# Fitting a minibinder to alpha-ribazole-5'-phosphate phosphatase

An exposed strand edge needs hydrogen-bond partners, while the hydrophobic side chains beside it need shelter from water. This site on alpha-ribazole-5'-phosphate phosphatase from Actibacterium pelagium poses both problems to a 75-residue minibinder.

Target sequence: MSLIRHAPAQDGGCLAGRRDVPAHPGDAAQIEALQALLGQPDVLISSPAQRCLQTTNMLWPDLKPTEVPSLWEQDFGDWEGTPYGELPDIGLLATSELAAHRPPNGESFNDLRHRISEGLKNHIGKDATIICHAGVIRAALSWALDLGPSALSFAIEPLSLTQIELTSAGNRATRVNWTVS

Starting binder: SRRRRLRLDILSRSPRPDGSVRAHAHMRLIDDDGRPLLDGENSVIIPPDEAEAHADDPQLEFELGAAPSFLAESS

The predicted pose of the binder on its target:
């Protein structure tokens, strides 16, 4: 299972979540490295978000991804569209408390973890290449490696590669947030 | 299984304008039975204070889940 975060979002410095913002062009060296490493994926899956579909086109212009709605980013509810520096200060929380915190009319990270675990279990095979979002990749790591809310500690950068081996003997991540540079 | 060790063997460091450091590292995450859950090549962002404190360390070790969250950056 190979997971790629979309190219940098045109979010204007504002929280996007479920807002369907486009991507900027991706870093050429990173795109070339991903193409060389992954080749032409046999199973290509994407979040329906425009920024994810644009990223699939940057990487594999001749392929059509299967769109999976459950792979969309965390719904930040009423916080969406707020500049990052103006988001409500909810204080210093333990990781478990932060993962349980819901923005008004939104999802917590724990809600996202549940949605993603169901989506990965029901729709996605072991050898899929998946274009999605940072929260989704953290949730996938949490599910695959049984990390609970601790997966919030992983940085997941635009166009980064995360790879997880799913086997009957156990699961193992071989790359997390990998970039060529 | 709540307190897992993340070990980083630093391969290279690249400073960022905000004082954080991008590092390429071999990363290992070990479960309670001593089995590697993560074993491979990673890029990590080390926050400015941590980067300064460990500027020359060839290895870093963290408890996973003890770091602050950057959820607002993840759209």
């Amino acid at each position: 299972m190979s997971l790629i975060r979309h190219a940098p979002a045109q979010d204007g410095g504002c929280l996007a979540g479920r807002r369907d913002v486009p991507a900027h062009p991706g870093d050429a060296a990173q795109i070339e490295a991903l193409q060389a490493l992954l080749g032409q994926p046999d199973v290509l899956i994407s979040s329906p978000a425009q920024r994810c579909l644009q990223t699939t086109n940057m990487l594999w212009p001749d392929l059509k991804p299967t769109e999976v709605p459950s792979l969309w980013e965390q719904d930040f509810g009423d916080w969406e569209g707020t500049p990052y520096g103006e988001l409500p200060d909810i204080g210093l929380l333990a990781t478990s408390e932060l993962a349980a915190h819901r923005p008004p009319n939104g999802e917590s990270f724990n809600d996202l973890r549940h949605r993603i675990s169901e989506g990965l279990k029901n729709h996605i095979g072991k050898d899929a290449t998946i274009i999605c979002h940072a929260g989704v990749i953290r949730a996938a790591l949490s599910w695959a490696l049984d990390l609970g809310p601790s997966a919030l500690s992983f940085a997941i950068e635009p166009l980064s590669l995360t790879q997880i081996e799913l086997t009957s003997a156990g699961n193992r991540a071989t790359r997390v947030n990998w970039t060529v540079s | 299984s709540r307190r897992r060790r993340l070990r980083l063997d630093i391969l290279s460091r690249s400073p960022r304008p905000d004082g954080s450091v991008r590092a390429h590292a071999h990363m290992r995450l070990i479960d309670d039975d001593g089995r590697p859950l993560l074993d491979g090549e990673n890029s990590v962002i080390i926050p400015p204070d941590e980067a300064e404190a460990h500027a020359d360390d060839p290895q870093l070790e963290f408890e996973l889940g003890a770091a602050p969250s950057f959820l607002a950056e993840s759209s």

All structures and outcomes here are computed, and none has experimental confirmation. Each round makes replacements in the baseline, the best binder so far, and is judged against it.

## Round 1: tryptophan in place of Leu29, alanine in place of Leu38

Is there any binding penalty from this pair?

Result: Yes, a large predicted penalty. In the binder's third strand, Leu38 rests against target Phe154, Ala173 and Val176, while Leu29, in the second, only grazes target Leu147. The variant has no reliably modelled complex. Lost packing or crowding could be responsible, and the two replacements cannot be separated.

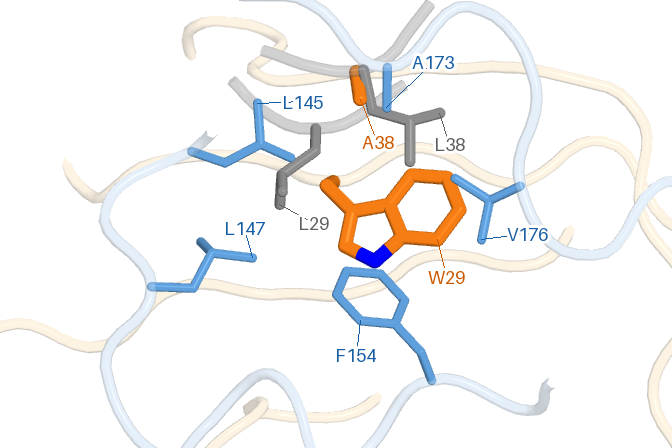
Binder Leu29 to tryptophan and Leu38 to alanine, with old side chains gray, new ones orange, and target residues including Leu147, Phe154 and Val176 blue. These views use one predicted model apiece and draw its polar contacts as dashes; only those that persist from model to model count as bonds in the text.

## Round 2: isoleucine in place of Leu38

Is this replacement deleterious to binding?

Result: No, it is predicted to be advantageous, and Ile38 enters the baseline. The side chain keeps target Phe154 and Val176 as partners and exchanges Ala173 for Leu145. Branching nearer the backbone may fit this hydrophobic patch better at the same volume.

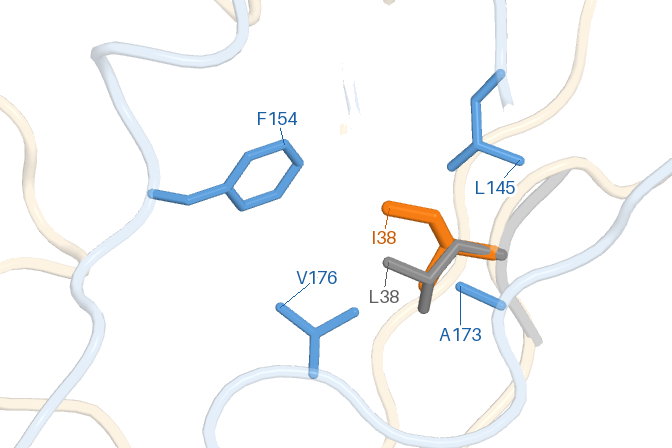
Binder Leu38 to isoleucine, with target Leu145, Phe154, Ala173 and Val176.

## Round 3: phenylalanine in place of Ala72

Does the aromatic ring favour or disfavour binding?

Result: It does neither in the prediction, so Ala72 stays. In the binder's second helix, alanine scarcely reaches target Ala155, whereas phenylalanine lies against target Trp79 and Leu87. The contacts do not explain why this added packing brings no gain.

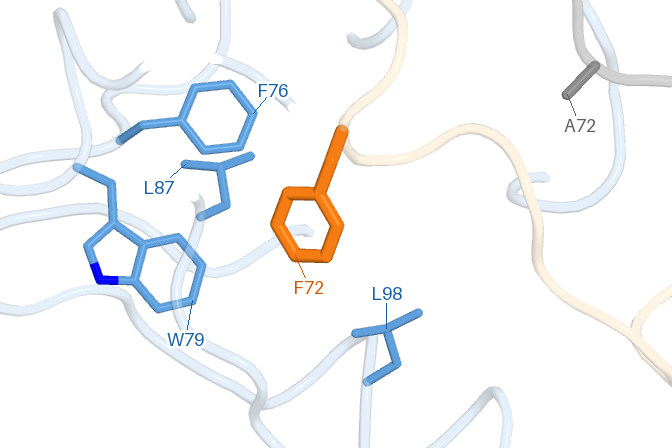
Binder Ala72 to phenylalanine, the old binder overlaid on the new pose, with target Phe76, Trp79, Leu87 and Leu98.

## Round 4: glutamate in place of Gly65, isoleucine in place of Leu71

Do these replacements carry a binding penalty?

Result: Yes, a penalty is predicted, and neither is kept. The binder's loop backbone at Gly65 hydrogen-bonds to target Thr95 and Ser153; with glutamate, only the Ser153 bond remains. Helical Leu71 brushes target Ser153 and Ala155, while isoleucine meets target Leu87. The loop may need glycine's flexibility, although either replacement could be at fault.

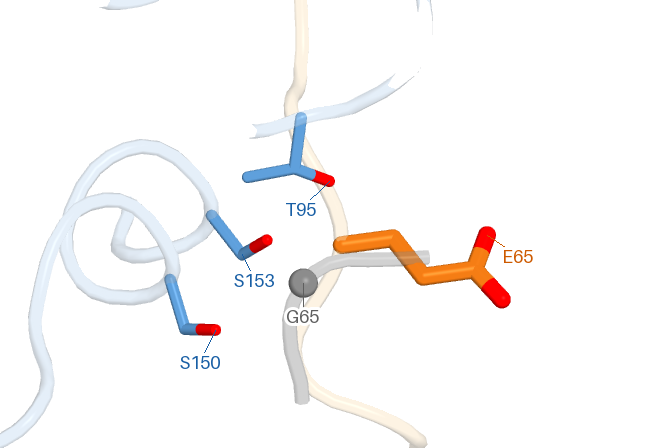
Binder Gly65 to glutamate, with target Thr95, Ser150 and Ser153.

## Round 5: methionine in place of Leu64

Is methionine here deleterious to binding?

Result: Yes, it is deleterious as modelled. Leu64, in the same binder loop, nestles against target Leu147, Ser150 and Phe154. Methionine loses the Leu147 contact, suggesting that leucine's branched shape matters as well as its hydrophobicity.

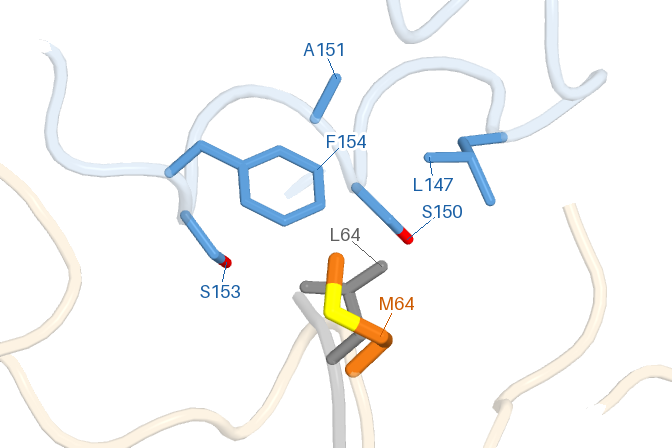
Binder Leu64 to methionine, with target Leu147, Ser150 and Phe154.

## Round 6: histidine in place of Leu64

Does histidine favour or disfavour binding?

Result: It strongly disfavours predicted binding. Histidine keeps touching target Ser150 and Phe154 and adds a hydrogen bond to Ser150, but gives up Leu147. Binder Gly65 also loses its bond to target Ser153. A polar ring seems a poor substitute for leucine's packing.

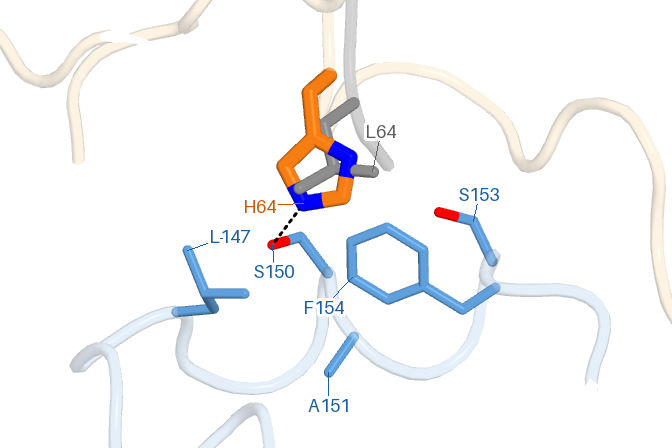
Binder Leu64 to histidine, with target Leu147, Ser150, Ser153 and Phe154.

## Round 7: tryptophan in place of Leu64

Is there a binding penalty from this larger ring?

Result: Yes, a large computed penalty, so Leu64 remains. Tryptophan hydrogen-bonds to target Ser150 and contacts Ser153 and Phe154, but also misses Leu147. Although binder Ile38 gains contact with target Ala173, binder Gly65 loses its bonds to target Thr95 and Ser153. The bulk probably displaces the loop.

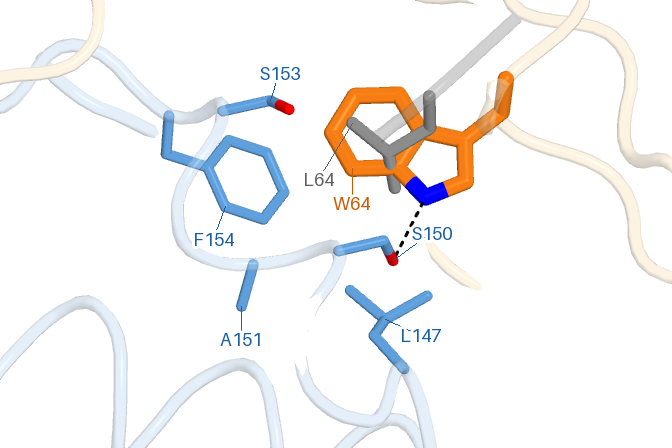
Binder Leu64 to tryptophan, with target Leu147, Ser150, Ser153 and Phe154.

## Round 8: valine in place of Ser43, arginine in place of Glu73

Is this pair deleterious to binding?

Result: No, it is computed to be advantageous, and both join the baseline. In the binder's third strand, Ser43 hydrogen-bonds to target Asn177 and Thr179. Valine gives up Thr179, retains a bond to Asn177 and pairs backbones with target Val176. Helical Glu73 skims target Ala155, and arginine finds no lasting partner in this round. Binder Arg22 and Ile38 gain packing against target Glu157 and Ala173, respectively. Valine's preference for strands may help, but neither replacement is tested alone.

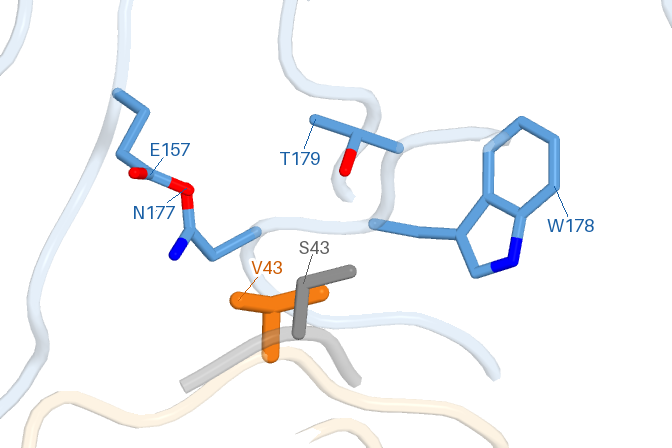
Binder Ser43 to valine, with target Glu157, Asn177, Trp178 and Thr179.

## Round 9: lysine in place of Arg35, aspartate in place of Leu37

Does this combination favour or disfavour binding?

Result: It does neither as modelled, and the baseline stands. Binder loop residue Arg35 hardly meets target Gly170, and lysine has no stable contact. Aspartate preserves Leu37's backbone bond to target Ala173, which may explain the tolerance. Elsewhere, binder Arg4 gains contact with target Leu147 while binder Pro36 loses target Arg172.

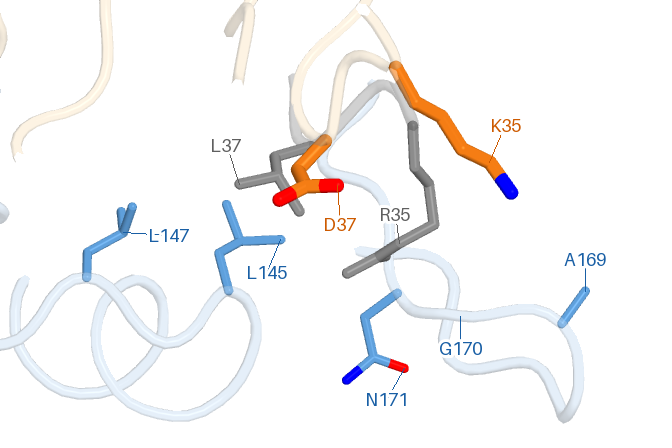
Binder Arg35 to lysine and Leu37 to aspartate, with target Ala169, Gly170 and Asn171.

## Round 10: leucine in place of His24

Does leucine here bring any binding penalty?

Result: Yes, a large one is predicted. From the binder's second strand, His24 hydrogen-bonds to the backbone of target Thr179 and leans on Ser181. Leucine holds neither contact, and binder Arg22 loses its packing against target Glu157. Histidine's polar ring appears to secure the target's tail, and it stays.

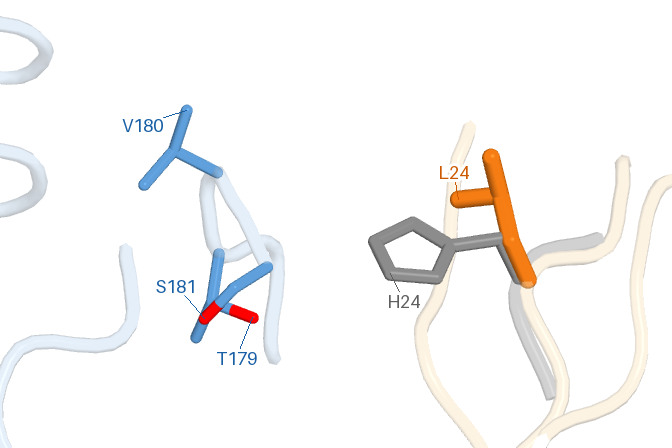
Binder His24 to leucine, with target Thr179, Val180 and Ser181.

## Round 11: phenylalanine in place of Ile38

Is an aromatic side chain here deleterious to binding?

Result: Yes, severely so in the prediction. Binder Ile38 fits among target Leu145, Phe154, Ala173 and Val176, whereas phenylalanine yields no trustworthy arrangement of the complex. The rigid ring is plausibly too big for this space.

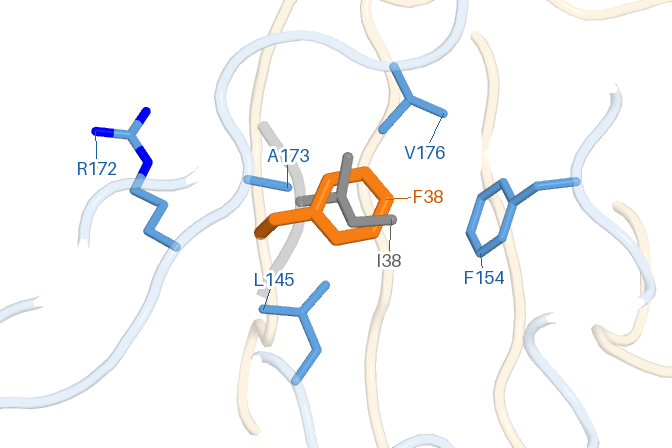
Binder Ile38 to phenylalanine, with target Leu145, Phe154, Ala173 and Val176.

## Round 12: phenylalanine in place of Asp39

Does this replacement favour or disfavour binding?

Result: It disfavours predicted binding, so Asp39 stays. Both residues make the same backbone bond from the binder's third strand to target Ala173, leaving the loss unexplained by the contacts.

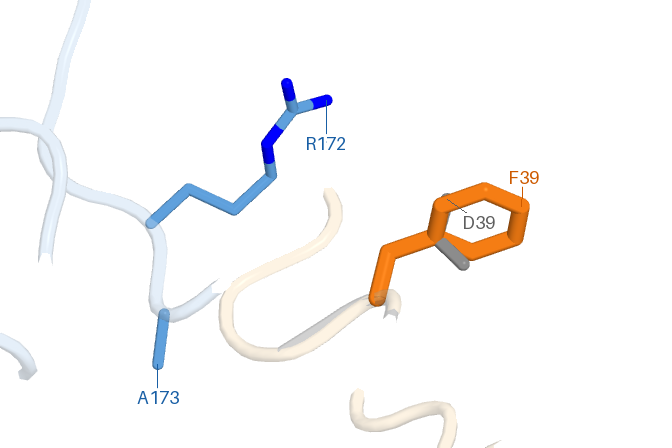
Binder Asp39 to phenylalanine, with target Arg172 and Ala173.

## Round 13: alanine in place of Asn42

Is there any binding penalty from shortening this side chain?

Result: None; it is a predicted bonus, and Ala42 joins the baseline. Both residues touch target Val176 from the binder's third strand. A methyl group may suit that nonpolar neighbour better than an amide, which is costly to remove from water.

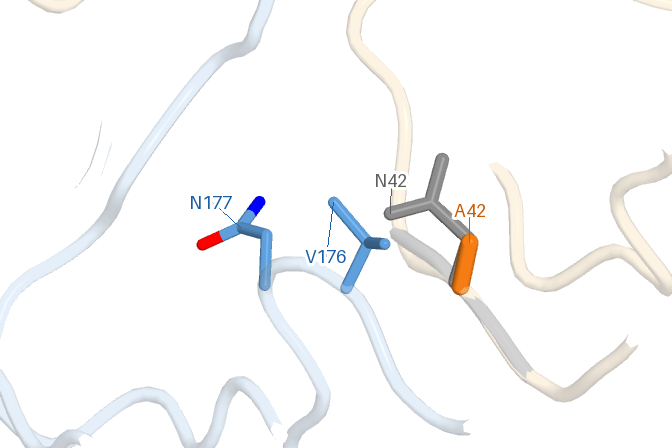
Binder Asn42 to alanine, with target Val176 and Asn177.

## Round 14: valine in place of Ile38

Is the smaller branched residue deleterious to binding?

Result: No, it is computed to be about neutral, and Ile38 stays. Valine keeps target Ala173 but loses Leu145, Phe154 and Val176. The contacts do not account for this tolerance; perhaps the branching it shares with isoleucine preserves the strand's shape.

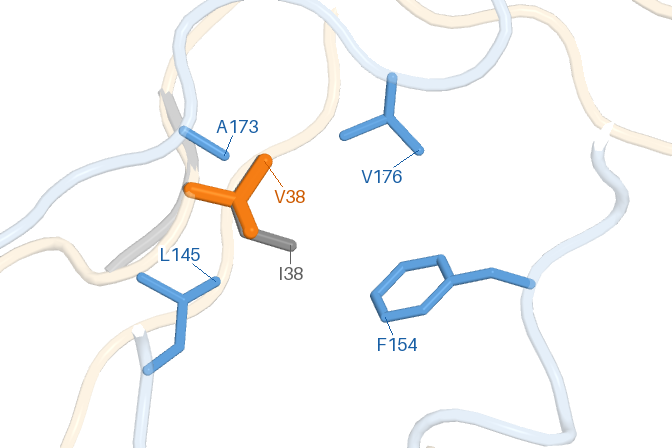
Binder Ile38 to valine, with target Leu145, Phe154, Ala173 and Val176.

## Round 15: arginine in place of Glu41, isoleucine in place of Leu71

Does this pair favour or disfavour binding?

Result: It is predicted to do neither, and the baseline holds. Arginine loses Glu41's salt bridge to target Arg175 and its hydrogen bond and packing with Trp178, but keeps the backbone bonds to target Thr174 and Val176. Binder position 71 shifts from target Glu157, its partner in this baseline, to Ser153. Strand pairing may matter most at position 41, though the replacements could offset each other.

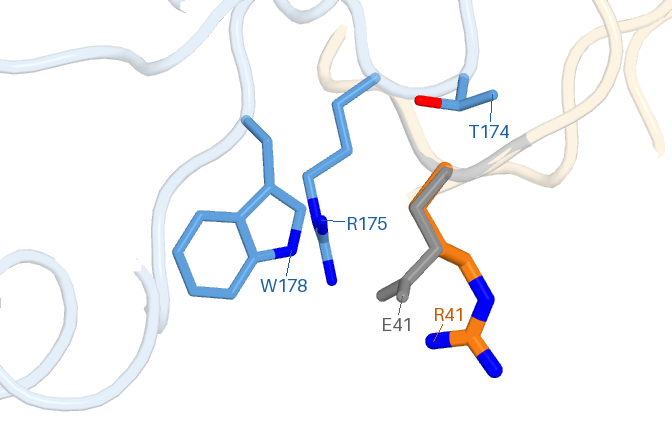
Binder Glu41 to arginine, with target Thr174, Arg175 and Trp178.

## The resulting design

The best design carries Ile38, Ala42, Val43 and Arg73. Its predicted binding is far better than the starting binder's, with a confidently modelled interface in which binder Arg73 now touches target Tyr84.

Final binder: SRRRRLRLDILSRSPRPDGSVRAHAHMRLIDDDGRPLIDGEAVVIIPPDEAEAHADDPQLEFELGAAPSFLARSS

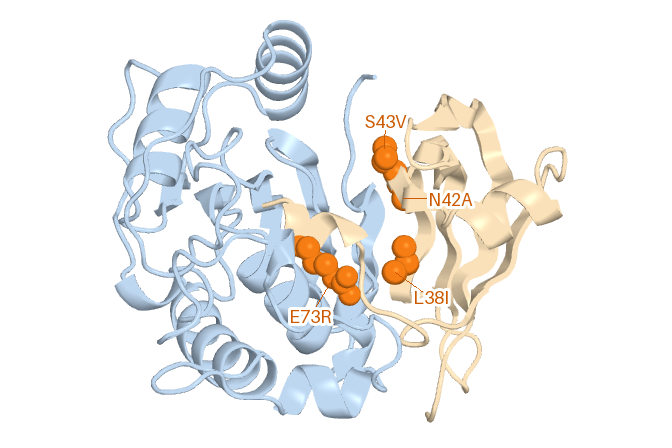
The final complex, with the target pale blue, the binder pale orange and side chains that differ from the start as orange spheres.

## What this target wants from a binder

The predictions favour a binder strand whose backbone, at positions 37, 39, 41 and 43, pairs with target Ala173, Thr174 and Val176. Along it they prefer isoleucine or valine at 38, aspartate over phenylalanine at 39, and alanine over asparagine at 42. Binder Val43 is supported only together with Arg73.

Beyond that strand, they favour binder His24 for hydrogen bonding to the target's tail, Leu64 for packing against target Leu147 and Phe154, and probably glycine at binder position 65. They argue against phenylalanine at binder position 38, leucine at 24, and methionine or, especially, rings at 64.